Client: The target is a carrier domain-containing protein from Actinomycetes.

Target sequence: MVGVPITYEAVVDGIRVGVSRAKGVALAPEDITDSTPLWSADELGQPCLALDSLDVLELIVFLEDEYGWDLPESSIDAYDCKSVGDLATMVIEHMRGKP

Starting nanobody: EVQLQASGGGLVQAGGSLRLSCAASGRTDSIAVMAWFRQAPGKEREFVTAISWDDGSTSYTDSVKGRFTISRDNAKNTVYLEMNSLKPEDTAVYYCATLGLSRSPSGGLIFERLYWGQGTQVTVSS

Structure prediction before any mutation:
Amino acid sequence: MVGVPITYEAVVDGIRVGVSRAKGVALAPEDITDSTPLWSADELGQPCLALDSLDVLELIVFLEDEYGWDLPESSIDAYDCKSVGDLATMVIEHMRGKP
Amino acid sequence: EVQLQASGGGLVQAGGSLRLSCAASGRTDSIAVMAWFRQAPGKEREFVTAISWDDGSTSYTDSVKGRFTISRDNAKNTVYLEMNSLKPEDTAVYYCATLGLSRSPSGGLIFERLYWGQGTQVTVSS
């Protein structure tokens, strides 16, 4: 029987929790979608989470602790993450590599 | 490759002070953050403090605020942790870490692997 899998939607919510912890603010589920930019507003001005490098460190360590995944080994092969959805995809793909 | 050398640990009595350092060498041009974590026996590793390489902003876990100060020397690729008013609960192996980031041509961030030092023991006796 298949256990309870971690879904893309669960990882998106985990990113919301991790960002809330890193920035010290309470983000509601409606404050984030998978298209929400992580670092800076996109060229069309969509509001972003404005994560700085400290936020990224705390978020990455939180996600590693929660999901047991590894960062990619090479920057050329790494995910080009602009949005919450990009990051969630990276997390899911690396969890799915579990032996 | 980034190599991290942490030093400055030791035995100190409660209320005392220590200064840790962590020097980075190798491919250091993409370092975005340097940080300290600690792990006490039988406990999970915990975040202590970090400093941004770009603007020098800092973050501290609540239990060390007002007692610990992180600083950096960009010319030496080194961070320091001044630890004051030490308590027995600060006893742990202290690890430094780096996060590397680079930007893609399309403006996203490309995450590079975390690098960890070997750690330095801090023991605070009562």

Consultant: Every structure and binding outcome here is a computer prediction, not a measurement.

Client: What does S59G+L99E do?

Consultant: It is predicted to weaken binding greatly. Binder Leu99 rests against target Val56 and Leu57, while binder Ser59 only grazes the target. The mutant cannot be placed reliably. A charge on that hydrophobic patch is the likely problem, though neither replacement is tested alone.

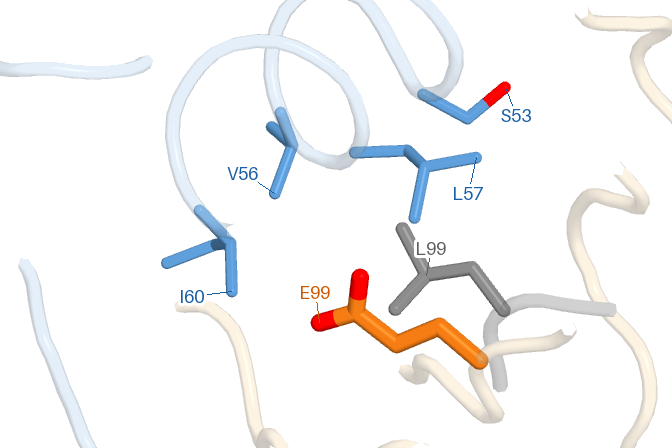
L99E near target Val56 and Leu57, with the old side chain gray, the new one orange and target residues blue. Each close-up shows one of several predicted models, with close polar atoms joined by dashes; the text goes by what most predictions agree on, which may be fewer bonds.

Client: How about V33T+A35I?

Consultant: It scores below the starting design, and its binding position is uncertain. Binder Val33 normally covers target Ser53, Leu54 and Leu57, and binder Ala35 just reaches that Leu57. Either threonine's polarity or isoleucine's bulk could disturb the fit.

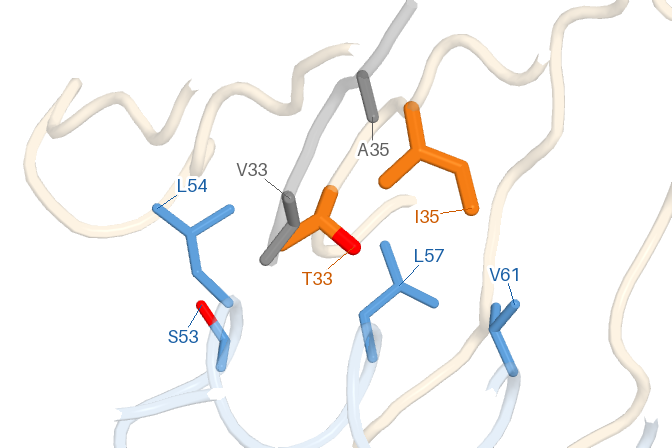
V33T+A35I beside target Ser53, Leu54, Leu57 and Val61.

Client: And S102R+S106G, in CDR3?

Consultant: Predicted binding is about unchanged, so the starting design stays. Binder position 102 has no lasting contact either way. Gly106 gives up serine's hydrogen bonds to target Asp80 and Lys82, which suggests they are dispensable.

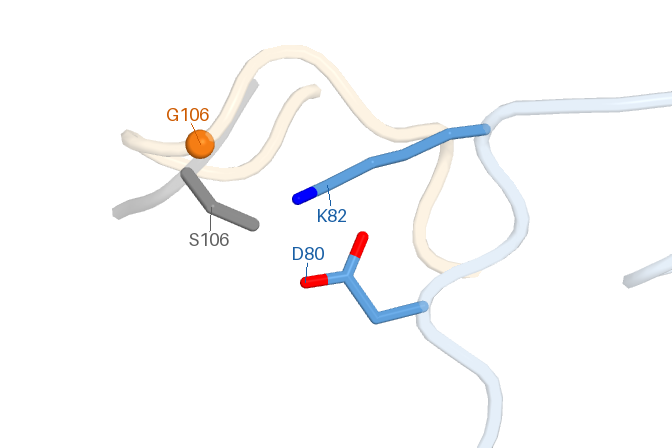
S106G with target Asp80 and Lys82.

Client: What happens with S57R+L109V?

Consultant: The predicted effect is positive, making this the best design so far. In CDR2, Ser57 only brushes target Leu54, whereas Arg57 lies against it and forms salt bridges with target Asp52 and Asp55. Binder Val109 keeps leucine's contact with target Trp39 and backbone bond to Cys81. The new charge pairing plausibly explains the gain, but both replacements carry forward together.

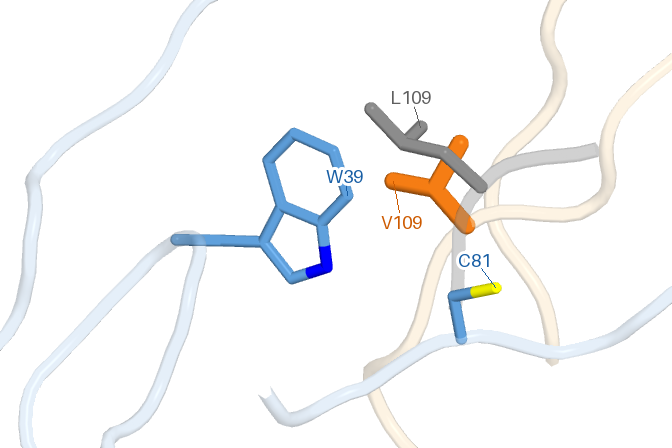
L109V with target Trp39 and Cys81.

Client: What about S52M+G100L+L114V?

Consultant: This is a better predicted binder, and all three are kept. Binder Met52 packs against target Ser53 and Leu54, and binder Val114 against target Ile60 and Val61, where their predecessors make only glancing contacts. Binder Leu100, like the glycine, has no steady partner. The nanobody also shifts, so credit is hard to assign.

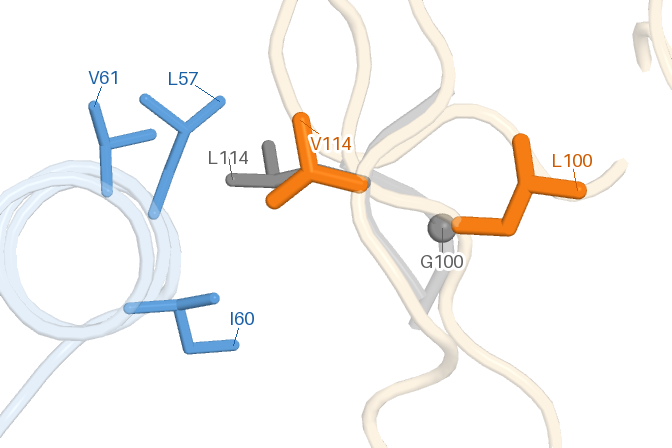
L114V+G100L near target Leu57, Ile60 and Val61, with the old binder overlaid on the new pose.

Client: How does F111A+R113L fare?

Consultant: It scores far below the best design so far. Binder Phe111 nestles among target Trp39, Ser53, Val56 and Ile76, and alanine keeps none of these contacts. Binder position 113 trades a hydrogen bond to target Pro72's backbone for contact with Ile60 as the nanobody moves. Removing the ring from its largely hydrophobic pocket is probably costly.

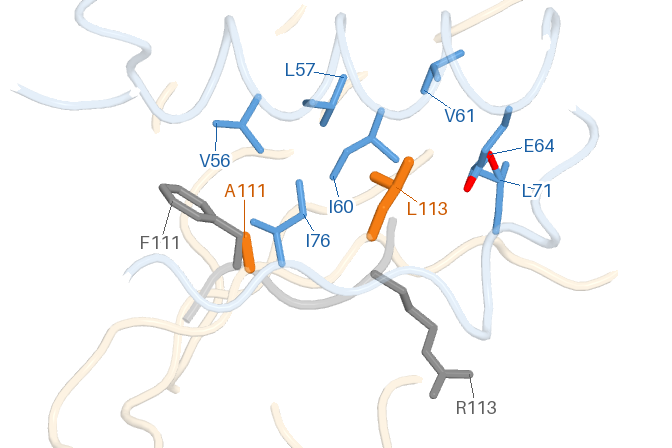
F111A+R113L near target Val56, Ile60 and Ile76.

Client: And T98V+L101Y?

Consultant: The predicted effect is neutral, and neither is adopted. Binder Thr98 and Leu101 skim target Leu57 and Ser53, respectively, and their replacements hold no steady contact, so little seems to be at stake.

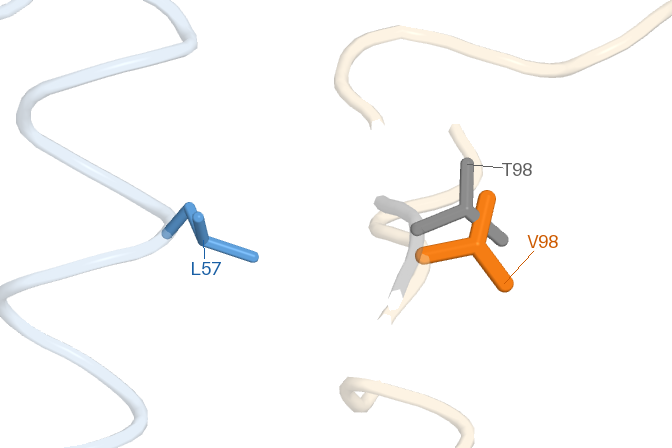
T98V near target Leu57.

Client: What does M52S+V109L+V114L give?

Consultant: It scores level with the best design so far, which stays. Binder Ser52 loses methionine's packing, Leu109 keeps a backbone bond to target Ala78, and binder Leu114 exchanges target Ile60 and Val61 for Leu57 and Pro72. These reversions may offset each other, or the retained Arg57 and Leu100 may matter more, though contacts suggest no role for Leu100.

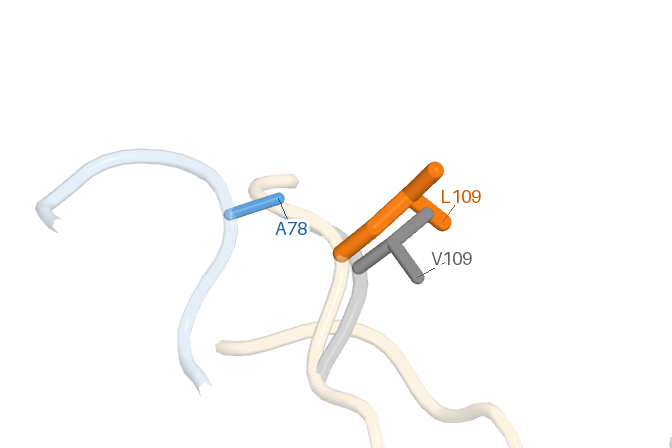
V109L beside target Ala78.

Client: How about S59K+T98K+L99P?

Consultant: Binding is predicted to weaken sharply. Binder Lys59 gains a salt bridge to target Glu58, but binder Lys98 finds no partner. Pro99 keeps target Leu57 while losing Ser53 and Val56, and the pose changes. Proline's rigidity or the unpaired charge may distort the base of CDR3.

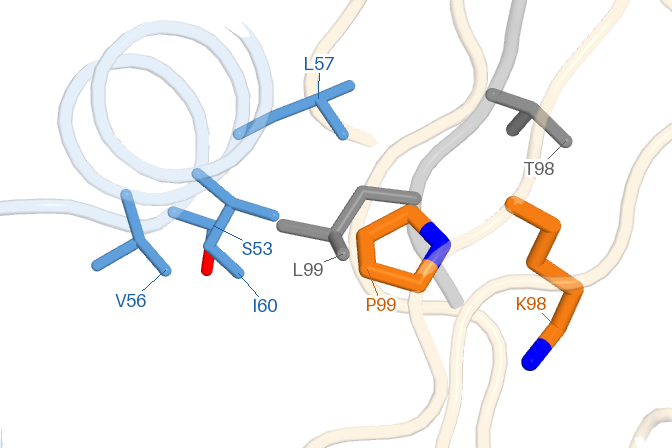
L99P+T98K near target Ser53, Val56 and Leu57.

Client: And L99Y+F111Y?

Consultant: That mutant is a much poorer predicted binder. Binder Tyr99 keeps leucine's partners and adds a hydrogen bond to target Ser53's backbone. Binder Tyr111 still meets target Trp39, Val56 and Ile76, but loses Ser53 and the backbone bond to Ile76. These contacts hardly explain so large a drop, though added bulk and hydroxyls may suit the hydrophobic site badly.

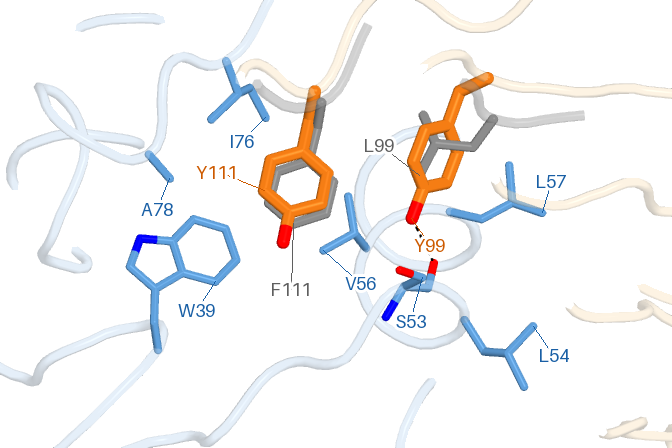
F111Y+L99Y among target Trp39, Ser53, Val56, Leu57 and Ile76.

Client: What comes of V33T+E112D?

Consultant: Predicted binding holds steady, and neither is kept. Binder Thr33 hydrogen-bonds to target Ser53 while retaining Leu57, and binder Asp112 bonds to target Ser75, which glutamate scarcely reaches. Such bonds may only repay the cost of displacing water. Tolerance of Thr33 here hints that A35I is the trouble in V33T+A35I.

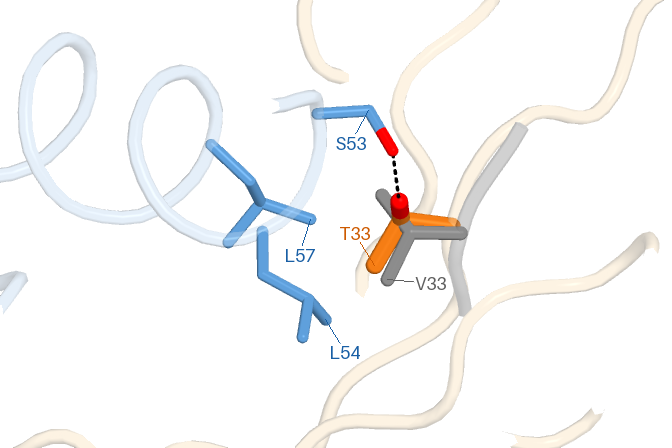
V33T with target Ser53, Leu54 and Leu57.

Client: What about T58M+S59R?

Consultant: It is predicted to strengthen binding, and both carry forward. Where binder Ser59 only grazes target Leu54, Arg59 lies along it, forms salt bridges with target Asp55 and Glu58, and hydrogen-bonds to target Ala22's backbone. Binder position 58 has no steady contact before or after, so arginine's match to the acidic patch is the likelier cause.

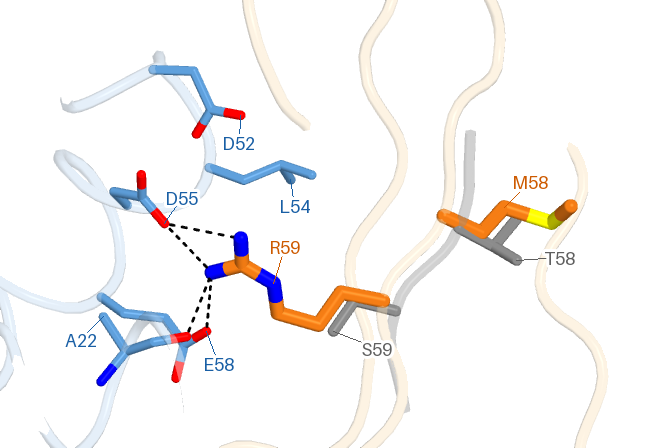
S59R+T58M near target Ala22, Leu54, Asp55 and Glu58.

Client: And R57S+R113P+V114L?

Consultant: The predicted effect is strongly negative. Binder Ser57 loses the salt bridge to target Asp52. Binder Pro113 touches target Pro72 and Glu73 instead of Leu71 and Pro72, while binder Leu114 adds target Leu57. Since Leu114 is tolerated earlier, the lost charge or a proline-constrained loop is more suspect.

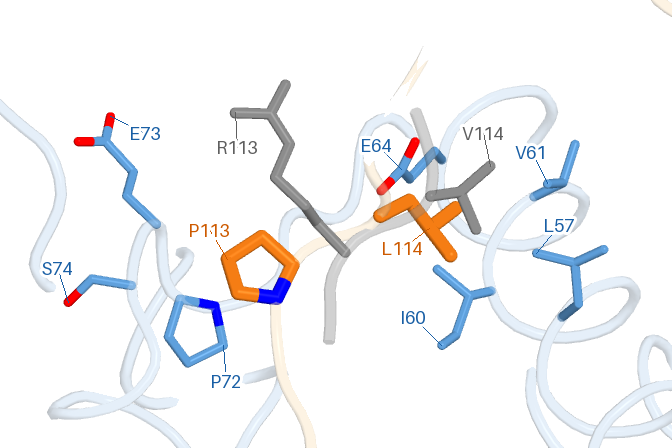
V114L+R113P near target Leu57, Ile60, Pro72 and Glu73.

Client: How does A50P+F111H+R113F do?

Consultant: It scores far below the best design so far. The nanobody repositions, with its Pro50 against target Leu54 and its Phe113 against target Leu57 and Leu71. Binder His111 keeps target Trp39 and Val56 but loses Ile76. A smaller, more polar ring may fit this pocket poorly, though any of the three could contribute.

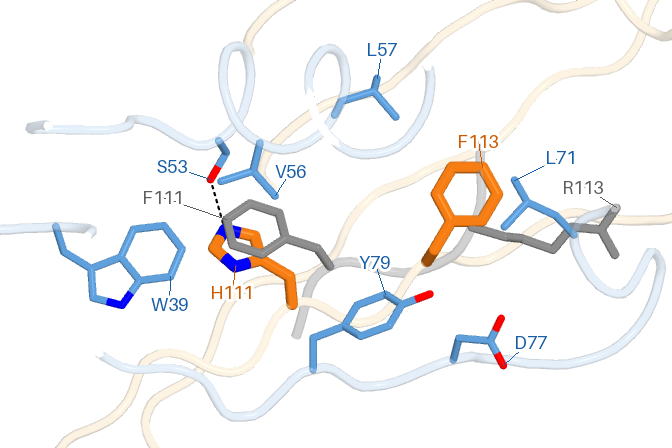
F111H+R113F among target Trp39, Val56, Leu57 and Leu71.

Client: What about V33R+R59Y+S104G?

Consultant: It is a far poorer predicted binder, with no dependable placement. Binder Arg33 brings a long, charged side chain to where valine meets target Leu54 and Leu57, and binder Tyr59 cannot form arginine's salt bridges. Either seems likelier to matter than losing binder Ser104's faint contact with target Asp77.

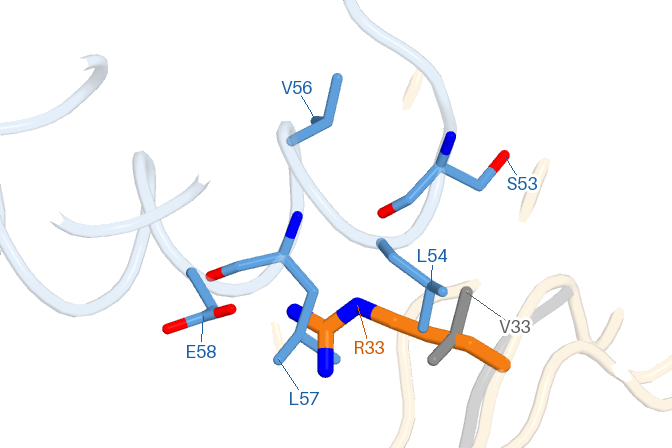
V33R overlaid on the earlier design's pose, near target Ser53, Leu54 and Leu57.

Client: And A32K+L101D?

Consultant: The predicted effect is negative. Both binder positions only skim target Ser53, before and after. Target Leu57 loses contact with binder Ala35 and gains it with binder Val114, which leaves the drop largely unexplained.

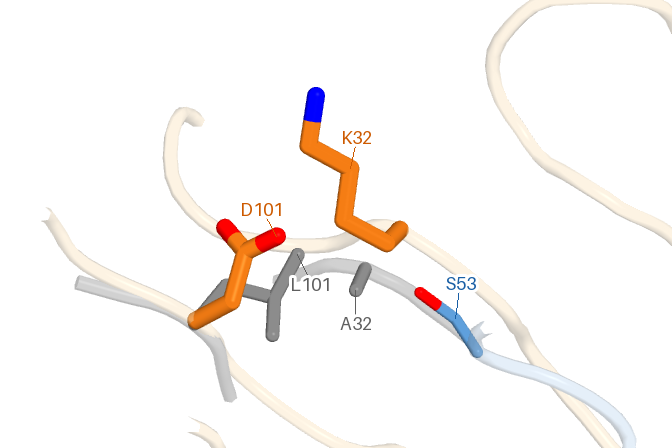
A32K+L101D near target Ser53.

Client: Which design is best overall?

Consultant: The one carrying S52M+S57R+T58M+S59R+G100L+L109V+L114V. It scores far above the start, with moderate confidence in its modelled interface.

Final sequence: EVQLQASGGGLVQAGGSLRLSCAASGRTDSIAVMAWFRQAPGKEREFVTAIMWDDGRMRYTDSVKGRFTISRDNAKNTVYLEMNSLKPEDTAVYYCATLLLSRSPSGGVIFERVYWGQGTQVTVSS

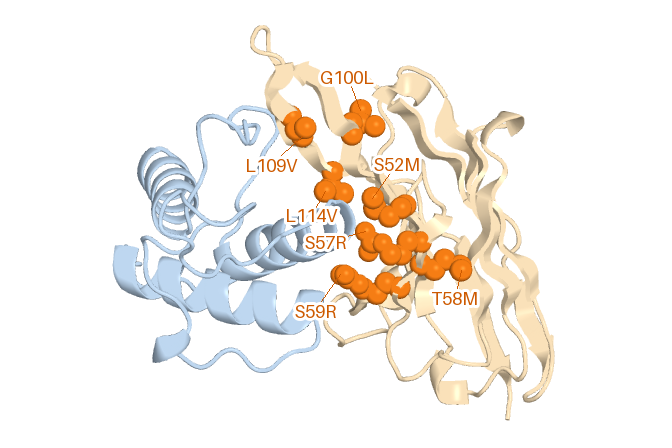
The final complex, with the target pale blue, the binder pale orange and side chains that differ from the start as orange spheres.

Client: So what does this target want from a binder?

Consultant: The predictions favor hydrophobic coverage with positive charge alongside. Binder Val33, Ala35, Phe37, Leu99 and Val114 cover the target helix bearing Leu54, Val56, Leu57, Ile60 and Val61, while binder Phe111 occupies the pocket by target Trp39 and Ile76. Arginines at binder positions 57 and 59 reach target Asp52, Asp55 and Glu58.

They favor keeping leucine at binder position 99, phenylalanine at 111 and arginine at 113, since every mutant altering them scores far lower, and compact side chains at 33 and 35. They disfavor charges on the hydrophobic patch and new prolines at the interface, while peripheral hydrogen bonds seem to add little. Because every mutant combines replacements, these single-position preferences remain inferences.